# Side-chain changes in a nanobody against a Fusobacterium Crp/Fnr regulator

A helix-borne arginine is the most distinctive residue of this site on a Crp/Fnr family transcriptional regulator from Fusobacterium. Beside it lies a loop presenting proline and phenylalanine, with several lysines nearby. The binder is a nanobody, numbered sequentially along its chain. All structures and outcomes are computed, with each effect drawn from a prediction of the interface rather than a measurement.

Target sequence, possibly a single domain: MKEKIEFLKRLPLFFNLNDEEILKVLKFFNGYEKKFSKNNFVFEIGKPIDKIGIILSGEINIIKEDYWGNRNILNKFVKGNIFGEVFAISKSLPLNIAVETSCETTILFLDFSNFSLNSTCIDIEINKFLSNIFAISLKKNILLTEKIEHITKKSIREKILSYLSTMALKKNSNNFDIPFDRQELADYLSVERSALSRELSSMKKDGIIDYKKNNFILHK

Starting nanobody: QVQLQESGGGLVQAGGSLRLSCAASGSSVSDLTVGWYRQAPGKQRELVAVIADGLTNYADSVKGRFTISRDNAKNTVYLQMDSLRPEDTAVYYCNAFLTRGDDGDYWGQGTQVTVSS

## S27R

The binder's S27, in CDR1, has no stable contact with the target. With arginine there, computed binding is essentially unchanged. The longer side chain finds no lasting partner either, and the starting design is retained.

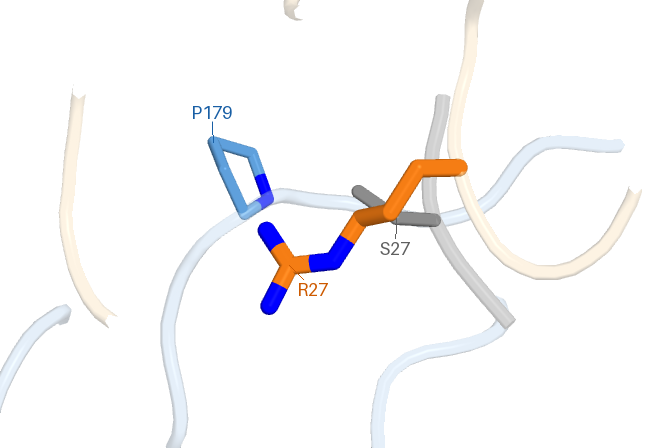
S27R near target P179, with the old side chain in gray, the new one in orange and target residues in blue. Dashes in these pictures mark polar contacts in a single prediction; some don't hold up in repeat predictions, and the text doesn't count them.

## D53K

In CDR2, D53 forms a salt bridge with target K139. Replacing it with lysine sends computed binding sharply down, and the nanobody cannot be placed reliably. The charge reversal probably turns attraction to K139 into repulsion.

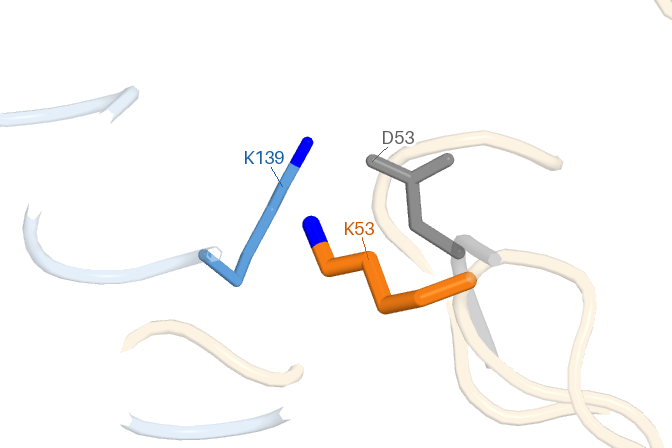
D53K with target K139.

## S30Y and N57V

S30 in CDR1 makes no consistent contact, whereas N57 in CDR2 hydrogen-bonds to the backbone of target K9 and N16 and rests against F15. The predicted effect of the pair is negative, and the binding position becomes uncertain. Valine cannot make asparagine's side-chain hydrogen bonds, a plausible cause, although the tyrosine may contribute.

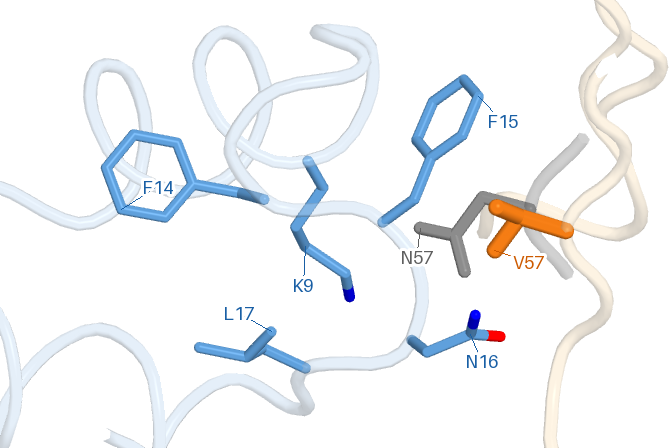
N57V with target K9, F15 and N16.

## D53R and T99R

This design places arginine at D53, the partner of target K139, and at CDR3's T99, which grazes target V78 and N81. Computed binding goes far down, with no dependable pose. Both arginines add positive charge near target lysines, K139 and K79, so repulsion is a reasonable explanation.

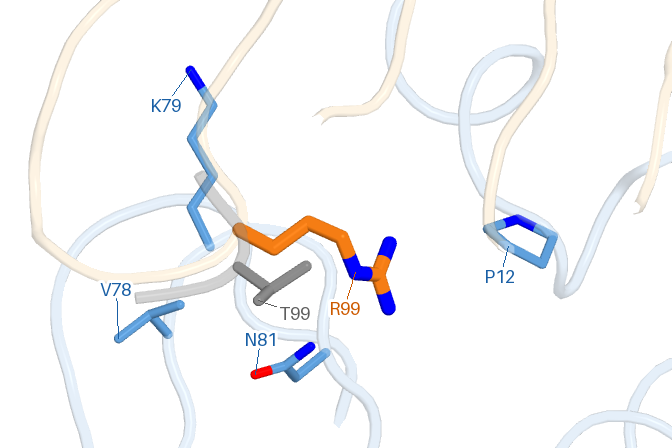
T99R with target V78, K79 and N81.

## A52S

A52 in CDR2 lies against target P12 and F15. Serine has a neutral predicted effect and is not carried forward. It keeps the same contacts, presumably because it is nearly as small as alanine.

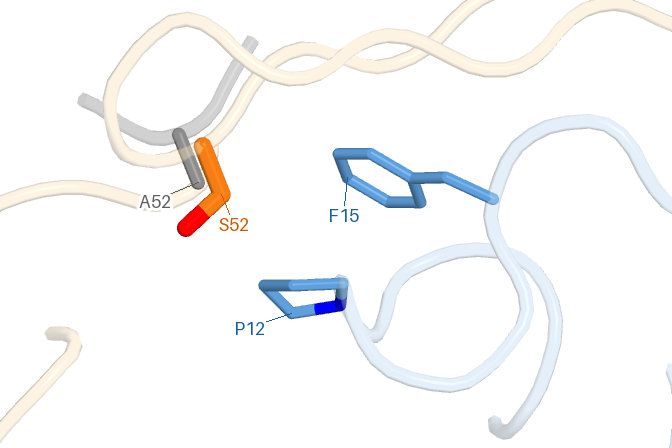
A52S with target P12 and F15.

## S27N

Asparagine replaces S27, which has no regular partner on the target. Computed binding holds level, and the starting design stays. Like arginine, asparagine forms no persistent contact, suggesting that this position lies outside the interface.

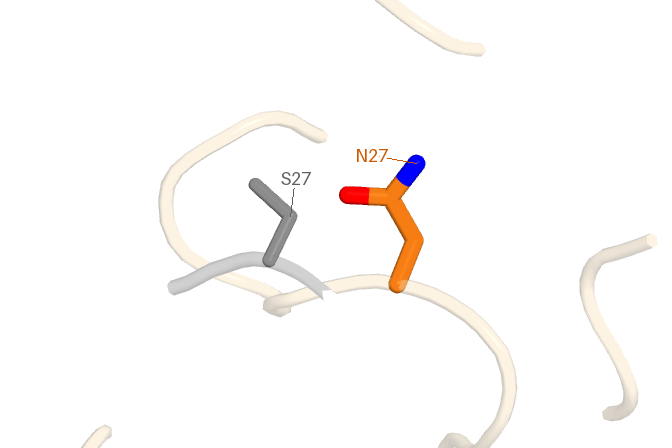
S27N, with no target residue close enough to draw.

## D53E, L55A and D105Y

D53 pairs with target K139, L55 in CDR2 covers P12, F15 and A135, and D105 in CDR3 forms a salt bridge with the central arginine, R10. Changing all three has a strongly negative predicted effect and leaves the pose unresolved. Glutamate preserves the charge, but alanine removes hydrophobic surface and tyrosine removes an acid beside R10. Their shares cannot be separated.

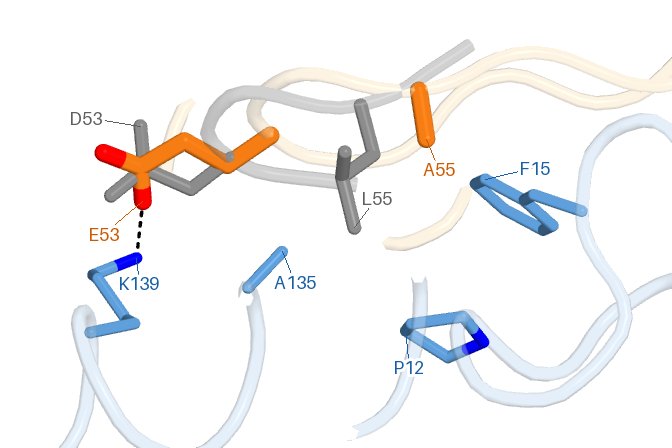
L55A and D53E with target P12, F15, A135 and K139.

## L55R

Here only L55 changes, from a leucine touching target P12, F15 and A135 to arginine. Computed binding goes up, making this the best design so far. R55 still lies against F15 and A135 and adds hydrogen bonds to N132 and the P12 backbone. Its hydrocarbon stem apparently does leucine's job while its guanidinium tip reaches polar groups that leucine cannot use.

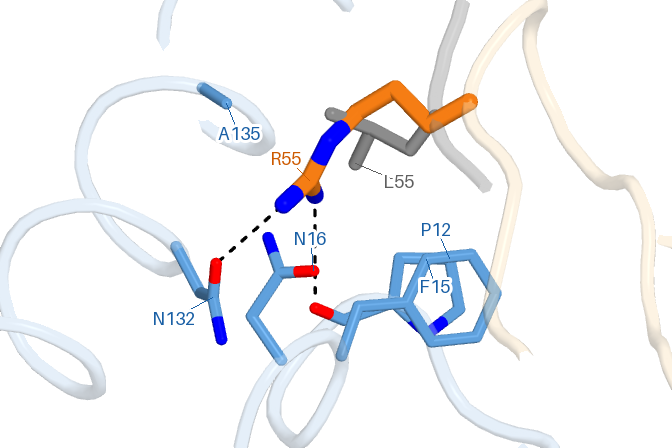
L55R with target P12, F15, N132 and A135.

## D31G and N95D

In the L55R design, D31 of CDR1 forms a salt bridge with target K171 and touches P179, while N95 of CDR3 hydrogen-bonds to R10. Computed binding drops steeply with the two changes. D95 gains a salt bridge to R10, but G31 makes no stable contact and the binder's A52 loses P12. The lost CDR1 contacts may outweigh the new ion pair, or aspartate may be costly to bury.

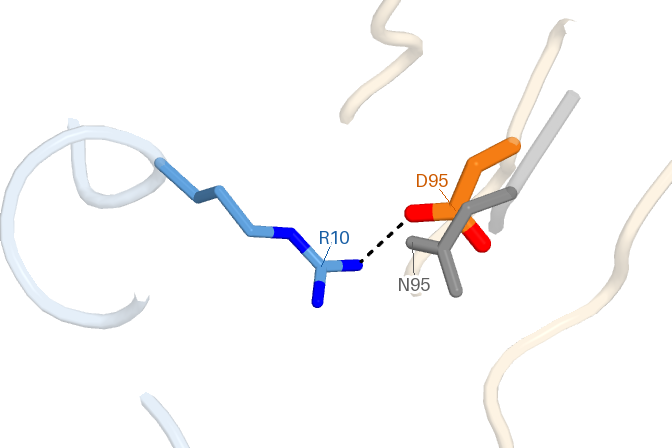
N95D with target R10.

## T33V, L98S and R100K

T33 in CDR1 only brushes target R10. In CDR3, L98 has no steady partner and R100 rests on target P179. The combined predicted effect is positive, and all three changes join L55R in the best design so far.

V33 now packs against R10, S98 lightly touches V78 and K79, and K100 grazes V78. The binder's F97 also gains contact with K79 and G80. Closer packing around R10 and a resettled CDR3 could explain the gain, though no single change can be credited.

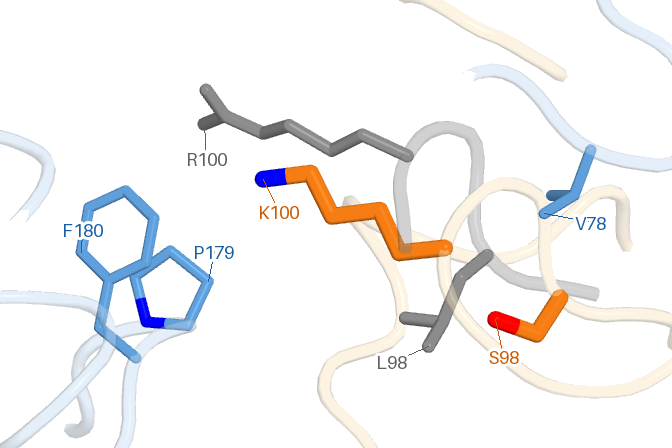
R100K and L98S with target V78, P179 and F180.

## A52V and T56M

A52 now contacts target P12, and T56, also in CDR2, skims F15. With valine and methionine in their places, computed binding goes down. V52 touches both P12 and F15, M56 remains marginal, and the binder's T99 loses a backbone hydrogen bond to target N81. The added bulk may shift the nanobody enough to disturb CDR3.

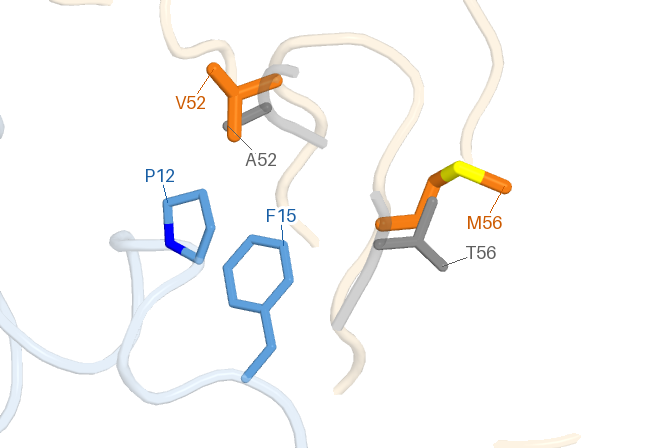
A52V and T56M with target P12 and F15.

## R55H and F97H

Histidine replaces both R55, which hydrogen-bonds to target N132 and the P12 backbone, and F97, which packs against F7, R10, K79 and G80. The predicted effect is large and negative, and no reliable pose emerges. Histidine has less reach than arginine and is more polar than phenylalanine, so both patches may suffer.

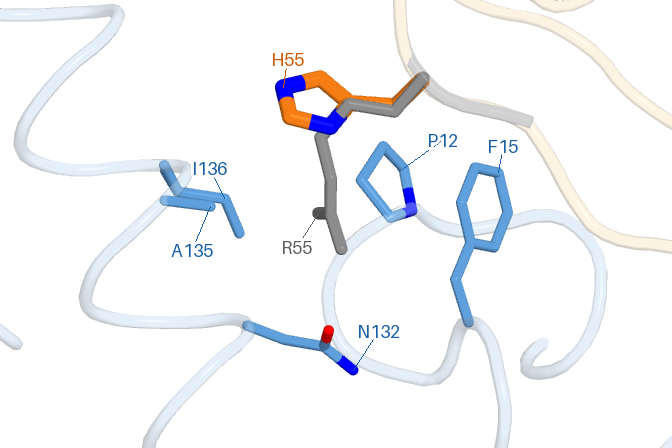
R55H, overlaid on the earlier pose, with target P12, F15, N132 and A135.

## D53N, R55L and T99K

By this stage D53 only grazes target P12 and K139. R55 bonds to P12 and N132, and T99 makes a backbone hydrogen bond to N81. Computed binding falls a long way when all three change.

N53 barely reaches K139, L55 packs against P12 and F15 without hydrogen bonds, and K99 only brushes V78, K79 and N81. Undoing L55R probably explains part of the loss, and a more positive charge near the target's lysines may add to it.

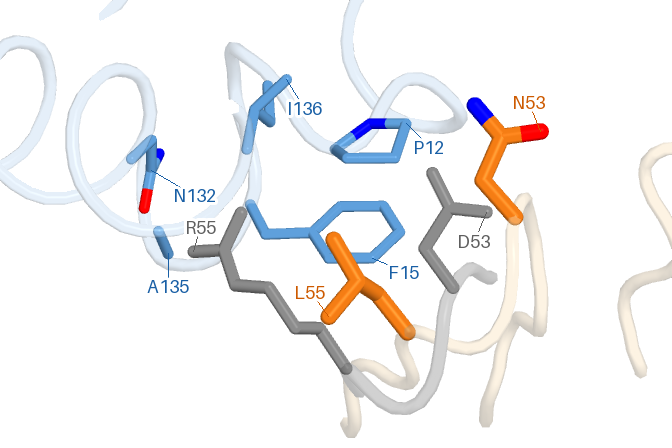
R55L and D53N with target P12, F15, N132 and A135.

## V50G, T56Q and N57A

All three positions are in CDR2: V50 packs against target R10 and F15, T56 skims F15, and N57 bonds to the K9 and N16 backbone. The predicted effect is heavily negative, and the pose shifts.

G50 and Q56 hardly touch F15, and A57 meets F15 and N16 without hydrogen bonds. The binder's V33 loses R10, while framework Y37 trades its hydrogen bond to R10 for simple packing. Shortening residues 50 and 57 likely removes support that holds the nanobody in register.

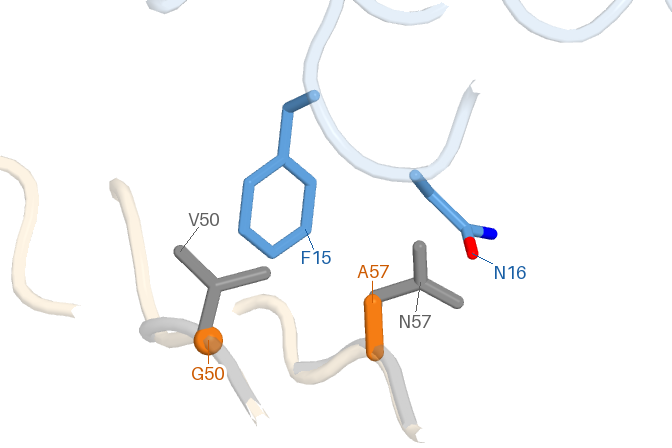
N57A and V50G with target F15 and N16, the old binder overlaid on the new pose.

## F97W and D105Y

F97 sits among target F7, R10, K79 and G80, and D105 forms salt bridges with R10 and K79. Computed binding goes down markedly with these changes, and the placement is uncertain. Tryptophan may be too large for the space, and tyrosine cannot balance the basic residues. The other design containing D105Y also fares poorly, but neither isolates it.

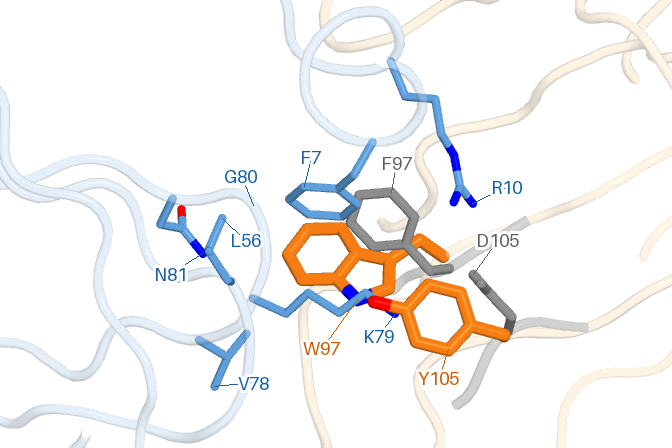
F97W and D105Y, overlaid on the earlier pose, with target F7, R10, K79 and G80.

## G101T and D102G

Within CDR3, G101 grazes target V78 and D102 has no lasting contact. Together the changes push computed binding up, and both are carried into the best design so far.

T101 and G102 touch the target only lightly, but the binder's K100 gains a salt bridge with target E184. Meanwhile, binder D103 loses its contacts with target S57 and G58, and D105 loses its bridge to K79. Moving the flexible glycine may let the loop take a more favorable shape.

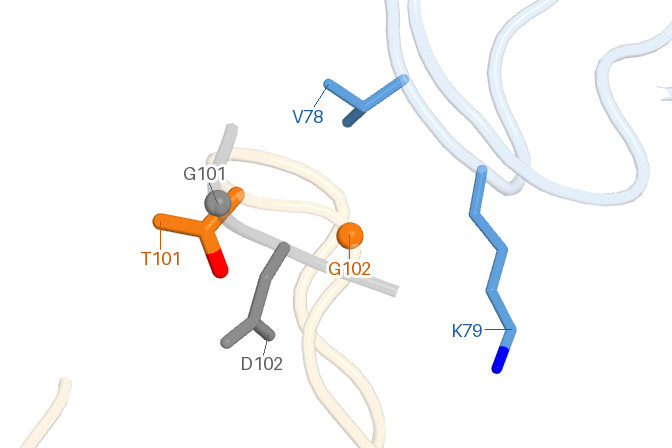
G101T and D102G with target V78 and K79.

## T99L, T101G and G102D

This design restores the original residues at 101 and 102 and puts leucine at 99, all positions that currently just brush the target around V78. The predicted effect is strongly negative.

L99 packs against G80 and makes a backbone hydrogen bond to N81, and binder D103 gains hydrogen bonds to G58 and K79. However, the bridge from K100 to target E184 disappears. The reversal probably undoes the favorable loop shape, though leucine may share responsibility.

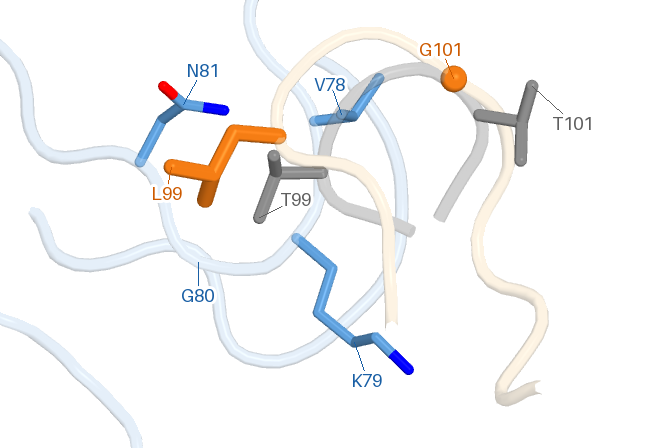
T99L and T101G with target V78, K79, G80 and N81.

## The final design

The best design overall carries T33V, L55R, L98S, R100K, G101T and D102G. Its computed binding is far above that of the start, and its interface is predicted with confidence.

Final nanobody: QVQLQESGGGLVQAGGSLRLSCAASGSSVSDLVVGWYRQAPGKQRELVAVIADGRTNYADSVKGRFTISRDNAKNTVYLQMDSLRPEDTAVYYCNAFSTKTGDGDYWGQGTQVTVSS

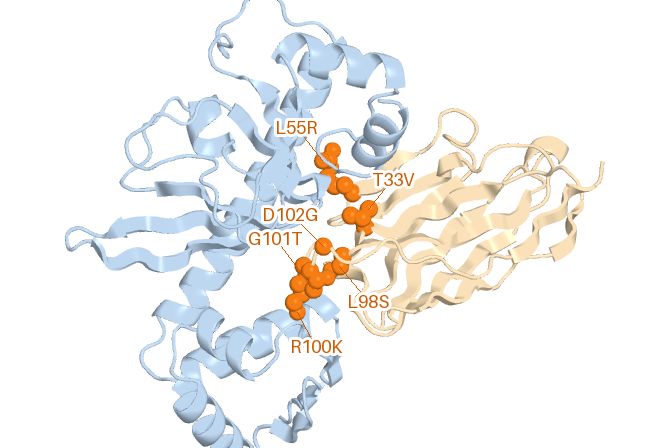
The final complex, with the target in pale blue, the binder in pale orange and changed side chains as orange spheres.

## What the target wants from a binder

The predictions favor enclosing target R10 with mixed chemistry: nonpolar packing from binder V33, V50 and F97, hydrogen bonds from Y37 and N95, and a salt bridge from D105. At the target's P12 and F15, they favor a small residue at binder position 52, asparagine at 57 for backbone hydrogen bonds, and arginine at 55 to combine packing with polar reach. In CDR3, the preferred arrangement has T101 and G102, with K100 reaching target E184 and the P179 backbone.

The clearest thing to avoid is positive charge at binder position 53, near target K139. Designs that shorten residues 50 and 57, enlarge 52, or replace D31, F97, T99 or D105 also lower computed binding, although that evidence comes from combined changes. Position 27 appears indifferent to the side chains tried.